Engineer: The target is a MaoC-like domain-containing protein from Bacillaceae: MISFYEEMEIEITEHLVKQYAAVSGDTNPIHLLKAAANQAGFPIQVAHGMLSMAMGAKIISPLLLNGWMLSNYKMTFSSPLFVYDILRLKTEMVTQTNQRISLKAIGENQHRDRVVCGKIEFRNE

The starting design is a 68-residue minibinder: MDFFEALLGEPGKDLGGKQKRLLERAFEKVRNVDYDATVTIEVGKDYFIVTKVDDEGREETVKITEDE

Co-folded model of the target and the binder:
Amino acid sequence: MISFYEEMEIEITEHLVKQYAAVSGDTNPIHLLKAAANQAGFPIQVAHGMLSMAMGAKIISPLLLNGWMLSNYKMTFSSPLFVYDILRLKTEMVTQTNQRISLKAIGENQHRDRVVCGKIEFRNE
Amino acid sequence: MDFFEALLGEPGKDLGGKQKRLLERAFEKVRNVDYDATVTIEVGKDYFIVTKVDDEGREETVKITEDE
């Protein structure tokens, strides 16, 4: 039986969000300009939902390097994550067979609000 | 420069690079994911299928293929 638990804490800086916008090409002004975020009903710039998913992909690298193949990656974005929030992203093993691994992913902000949750599945082939 | 190296300042080489590159391309193509939405990446042989579902059940699907 193999146990897998990884945790990452990420400060959502303006710099990080600007870099994600640049590398992804998602330059929606709600991420970059406070005025645009305010007009959309947010108190400050909102982070891209896909930034959280990218961080999850980084966390699972050890499994990919050890011969496991990603088969499914699902993430639900239940609450906004804002610039200057701290994202705590955790993955933990739910099931394991010789042929499959399933992980649960949970992300919370610094107030313990759930902002993302998901499931990441792997196969051995 | 790969996506994670550009984003995090780390070298981008690894032995699992095929699926990593496909994930990176998914992040470049999937835009405007708001809260109250779900994104699913389904893995095929040499491609990903990415499905975005909003809170009203509307779906968008894109196929991500490997290239050089």

Where does it sit?

Analyst: The binder's first strand pairs with the target's strand running from Ser71 to Phe77. Its two helices lie against a largely hydrophobic surface that includes target Tyr20, Met50, Met53 and Leu70, and the loop after its second helix passes target Asp26. Every structure and outcome here is a computed prediction, with no measurement behind it.

Engineer: Call the best design so far the parent. If we make L23F/V39Q/I41H, do we lose affinity?

Analyst: Yes, predicted affinity falls sharply. In the parent, binder Leu23 touches target Leu70, while Val39 and Ile41 share target Met53. The variant has no reliable pose, so its contacts are unknown. Polar side chains plausibly suit that greasy surface poorly.

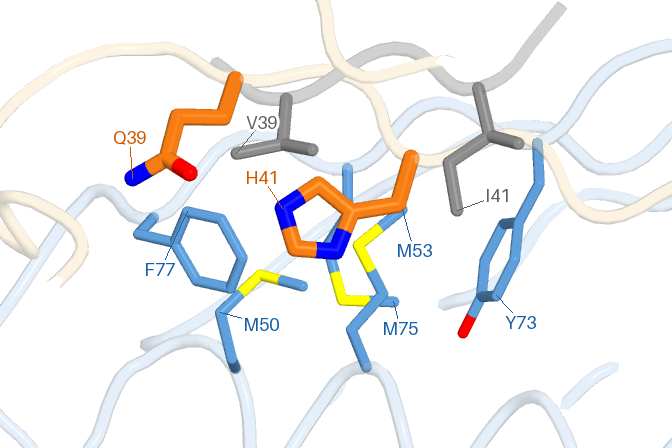
I41H and V39Q, laid onto the parent's pose near target Met50, Met53, Tyr73 and Phe77, with old side chains gray, new ones orange and target residues blue. Throughout, dashed lines are the polar contacts of just the one model drawn; only those that persist from model to model count as bonds in the text.

Engineer: Is E28T/D36N an improvement or a regression?

Analyst: A predicted improvement, and it becomes the parent. Binder Thr28 settles against target Ser24, which Glu28 only grazed. Asn36 keeps Asp36's backbone hydrogen bond to target Phe77. Either the closer fit or the removal of negative charge could be helping.

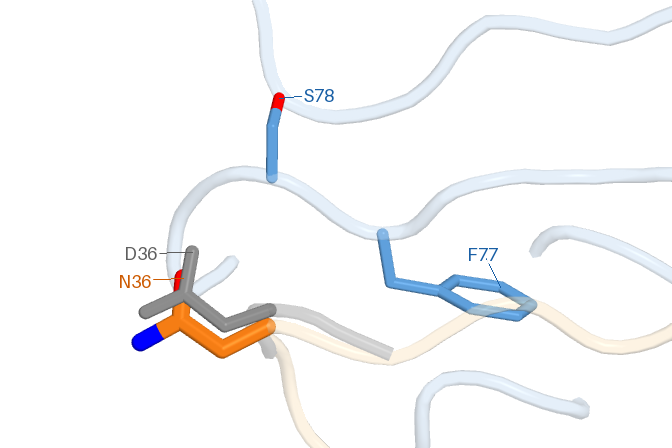
D36N beside target Phe77 and Ser78.

Engineer: Is the interaction likely to be reinforced by L15I/V39L/I41Y?

Analyst: No, it is predicted to be badly undermined. Binder residue 15 shifts from target Met69 to Leu64 and Leu65. The strand pairing survives, but Leu39 loses Val39's contact with target Met53, and Tyr41 gains no partners over Ile41. The larger side chains may fit poorly here.

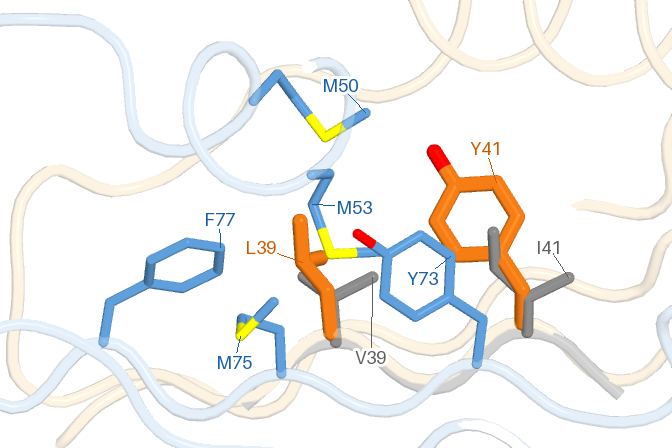
V39L and I41Y among target Met50, Met53, Tyr73, Met75 and Phe77.

Engineer: Does T40D/I41A/E42L give the target a stronger partner?

Analyst: No, a weaker one in the model. Binder Asp40 and Ala41 add hydrogen bonds to target Asn72, and residue 42 stays peripheral. However, alanine gives up Ile41's packing against target Met53 and Tyr73, which probably outweighs the new bonds.

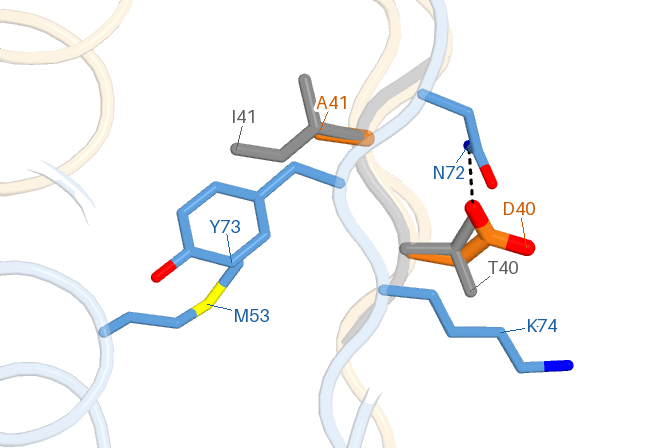
I41A and T40D near target Met53, Asn72, Tyr73 and Lys74.

Engineer: Does V30M/E42D cost us affinity?

Analyst: No, predicted affinity holds about level, and the parent stays. Binder Met30 touches target Met50 as valine did. Asp42 gains a hydrogen bond to target Asn72, while binder Thr40 loses touch with target Lys74.

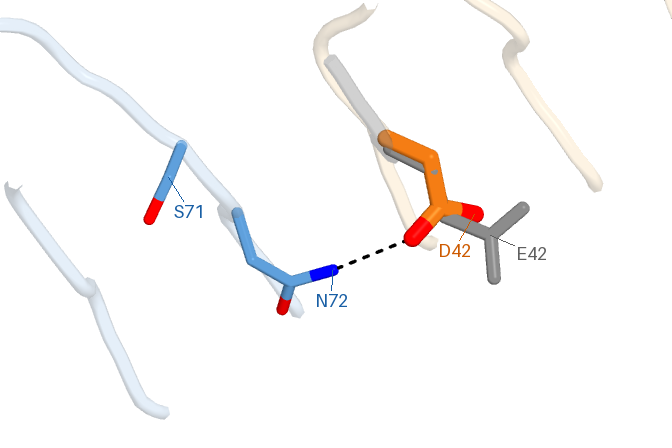
E42D beside target Ser71 and Asn72.

Engineer: How does E10K/R31K/D34I compare with the parent?

Analyst: It is a computed improvement, so all three edits carry forward. Binder Asp34 hardly engaged the target, whereas Ile34 nestles against target Ile30 and Val46. Lys31 preserves arginine's hydrogen bond to the target's Ser24 backbone, and residue 10 has no steady contact either way. The new hydrophobic packing is the likeliest explanation, though it is not isolated.

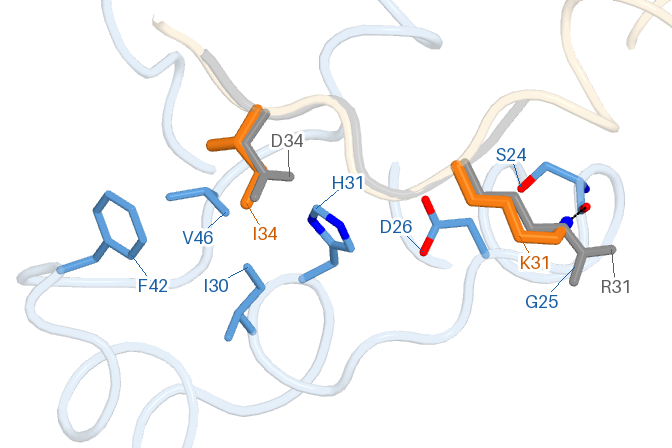
D34I and R31K with target Ser24, Asp26, Ile30 and Val46.

Engineer: Is G16D/I34Q likely to strengthen the interaction?

Analyst: No, it is expected to weaken it greatly. Binder Gln34 abandons target Ile30 and Val46, and Asp16 loses even glycine's faint contact with target Leu64. Both edits bring polar groups toward hydrophobic patches, so either could be responsible.

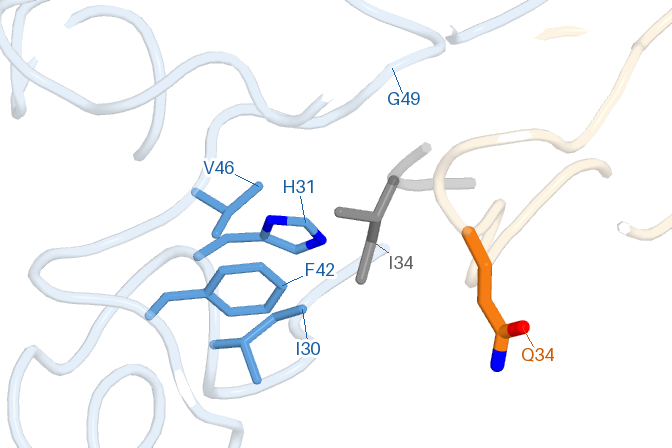
I34Q near target Ile30, His31, Phe42 and Val46.

Engineer: Would A26E/A37L/E42R make a stronger partner?

Analyst: No, a far weaker one by prediction. Binder Leu37 keeps the backbone bond to target Phe77 and adds packing there, while residues 26 and 42 remain marginal. Binder Lys31 loses its bond to target Ser24, and binder Phe48 leaves target Leu70. These contacts do not clearly explain so large a drop.

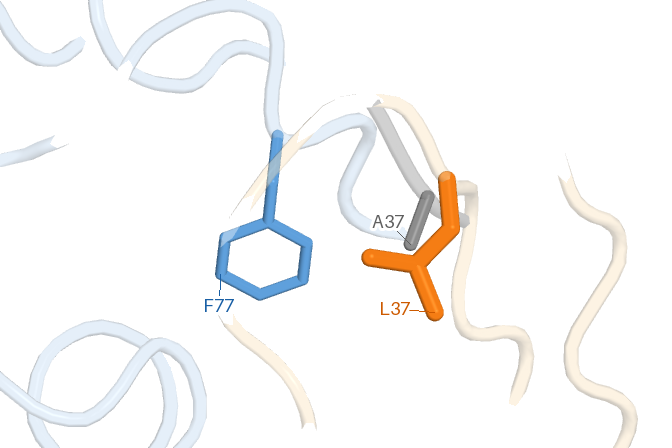
A37L beside target Phe77.

Engineer: If we make F27Y/Y35V/T40E, does affinity drop?

Analyst: Yes, modelled affinity drops steeply. Binder Phe27 lay among target Met50, Met53, Ala54, Ala57 and Tyr73. Tyr27 leaves them all and hydrogen-bonds to target Ser24, suggesting that its hydroxyl is unwelcome in that pocket. Val35 also loses tyrosine's reach to target Phe42 and Pro80, although Glu40 gains a bond to target Asn72.

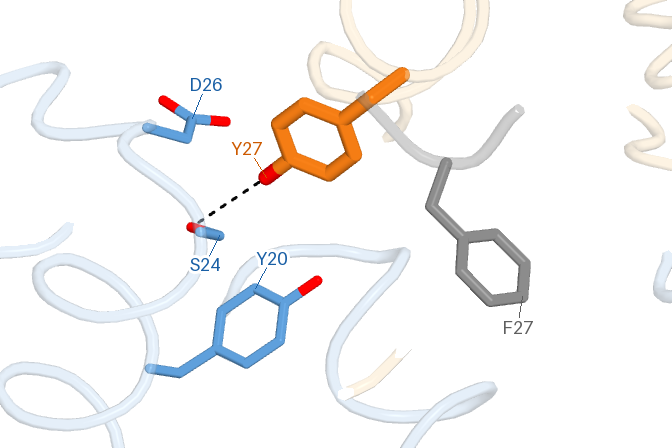
F27Y near target Tyr20, Ser24 and Asp26, with the old binder laid onto the new pose.

Engineer: Is Q19D/F48L a step forward or back?

Analyst: A predicted step back. Binder Gln19 lay along target Leu64, Met69 and Leu70 and hydrogen-bonded to the Leu70 backbone, while binder Phe48 also touched Leu70. Neither replacement holds a steady contact. Both are shorter, and aspartate lacks glutamine's hydrogen-bond donor.

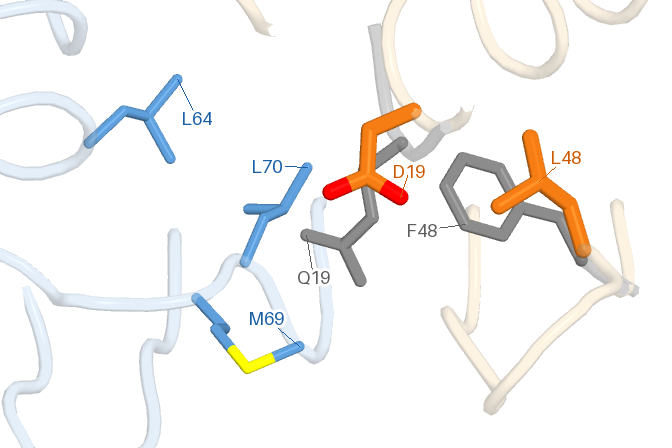
Q19D and F48L near target Leu64, Met69 and Leu70.

Engineer: Should F4A/K31R/V33T reinforce the interaction?

Analyst: No, the prediction has it severely undermined. Binder Ala4 loses phenylalanine's contact with target Val23. Thr33 keeps the backbone bond to target Gly49 but loses valine's contact with target Met50. Arg31 adds a bond to the target's Gly25 backbone, so the lost hydrophobic packing seems the likelier cause.

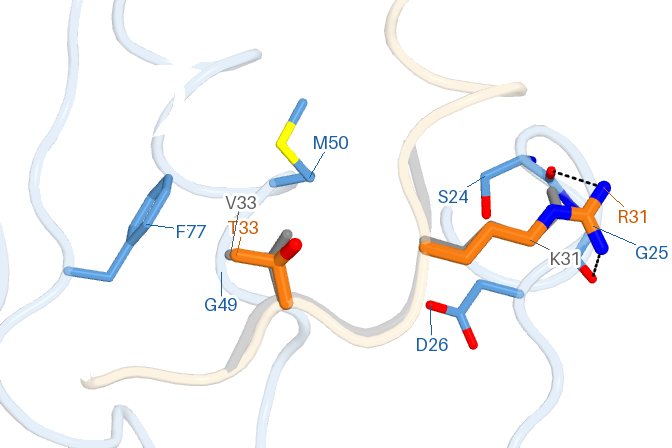
V33T and K31R with target Ser24, Gly25, Gly49, Met50 and Phe77.

Engineer: Does the target get a stronger partner from L15K/G16A/V30M?

Analyst: Yes, a stronger one as modelled, and it is the new parent. Binder Ala16 rests on target Leu64, which glycine only brushed, and alanine generally stabilizes helices too. Lys15 and Met30 retain contact with target Met69 and Met50, respectively. V30M appeared earlier in a neutral round, which tentatively points to the helix edits.

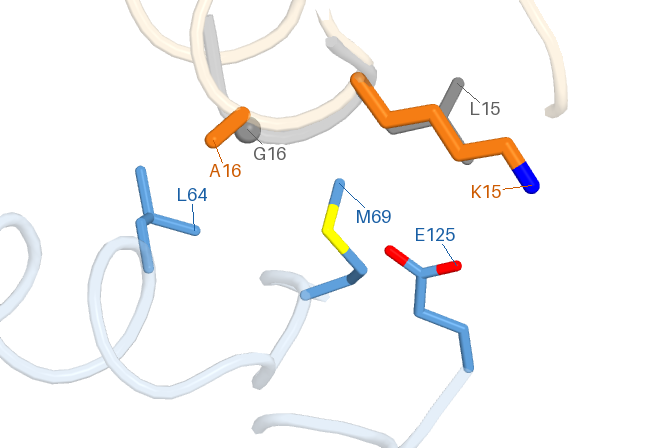
L15K and G16A near target Leu64, Met69 and Glu125.

Engineer: Do we give up affinity with A16G/K20A/T28A?

Analyst: Yes, computed affinity falls. Binder Gly16 and Ala20 both largely lose contact with target Leu64, whereas Ala28 still meets target Ser24. Uncovering Leu64 is a plausible cause, consistent with the previous round.

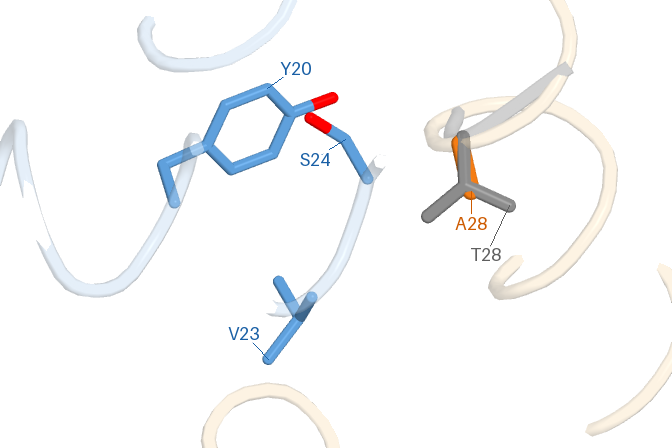
T28A beside target Tyr20, Val23 and Ser24.

Engineer: Is L7V/K15R better or worse for binding?

Analyst: Neither; it is predicted to perform on par, so the parent stands. Binder Val7 keeps target Lys58 but loses leucine's contacts with target Ala54 and Met55. Arg15 adds a salt bridge to target Glu125, and binder Phe3 picks up target Ala54. The gains and losses may cancel.

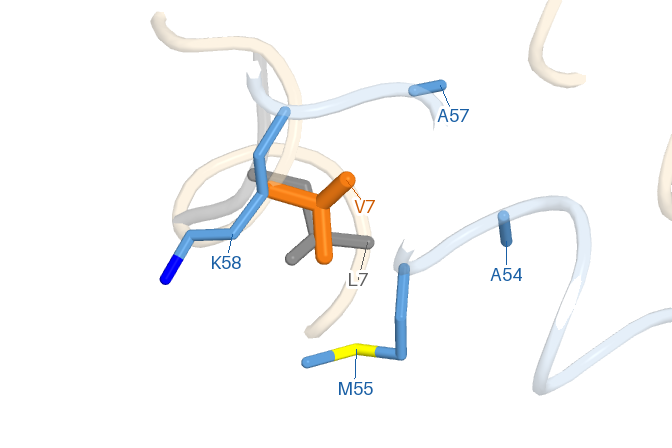
L7V near target Ala54, Met55, Ala57 and Lys58.

Engineer: Is Y35H/V39M likely to firm up the interaction?

Analyst: No, it is expected to loosen it. Binder His35 keeps target Ser79 and Pro80 but loses Phe42 and Ser78. Met39 has the same partners as valine, though it is more flexible and less suited to a strand. The smaller ring at 35 is the more visible loss, but either edit could matter.

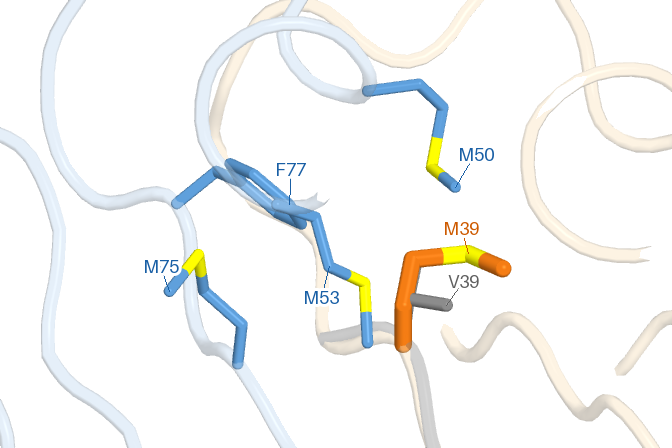
V39M among target Met50, Met53, Met75 and Phe77.

Engineer: Does L8A/A16L/Q19M offer a stronger partner?

Analyst: No, a weaker one in the prediction. Binder Leu16 reaches target Leu65 as well as Leu64. But Ala8 loses leucine's contact with target Ala57 and its backbone bond to target Ser61, and Met19 gives up Leu64 and the bond to the target's Leu70 backbone. Those losses may outweigh the added packing.

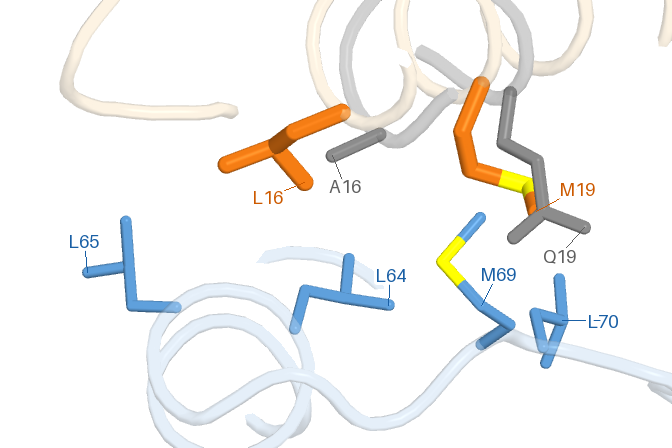
Q19M and A16L near target Leu64, Leu65, Met69 and Leu70.

Engineer: Which design comes out best overall?

Analyst: The one carrying E10K/L15K/G16A/E28T/V30M/R31K/D34I/D36N. It is predicted to bind far better than the start, with a confidently modelled interface. Its sequence is: MDFFEALLGKPGKDKAGKQKRLLERAFTKMKNVIYNATVTIEVGKDYFIVTKVDDEGREETVKITEDE

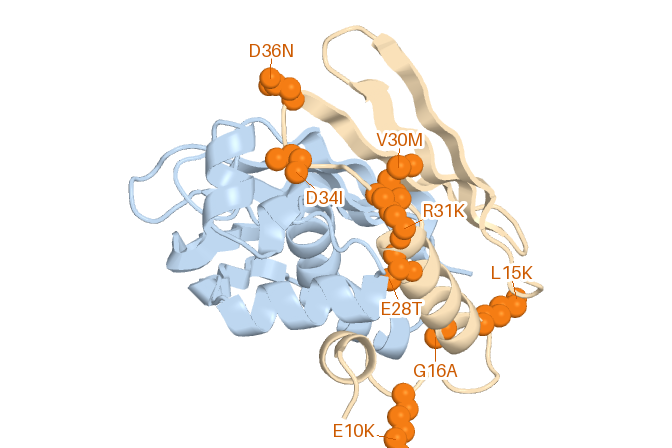
The final complex, with the target pale blue, the binder pale orange and side chains that differ from the start as orange spheres.

Engineer: What does this target want from a binder?

Analyst: The predictions favor a paired strand flanked by well-fitted hydrophobic side chains, though the edits came in groups, so single preferences are inferences. On the strand, that means beta-branched Val39 and Ile41 over target Met53. From the helices, Phe3 covers target Tyr20 and its neighbors, and Phe27 fills the pocket by target Met53 and Tyr73. In the loop, Val33 meets target Met50, Ile34 covers target Ile30 and Val46, and the large ring of Tyr35 spans target Phe42 and Pro80. Around target Leu64 and Leu70, the favored set is a small Ala16, a long Lys20, Phe48, and Gln19 with its hydrogen bond to the target backbone.

The predictions argue against polar replacements at binder positions 27, 33, 34, 39 and 41, against enlarging 39 or 41, and against trimming side chains that cover hydrophobic patches. Positions 15 and 30 look more tolerant. Extra hydrogen bonds to target Asn72 never accompany a predicted gain, so they look like a poor trade for lost packing.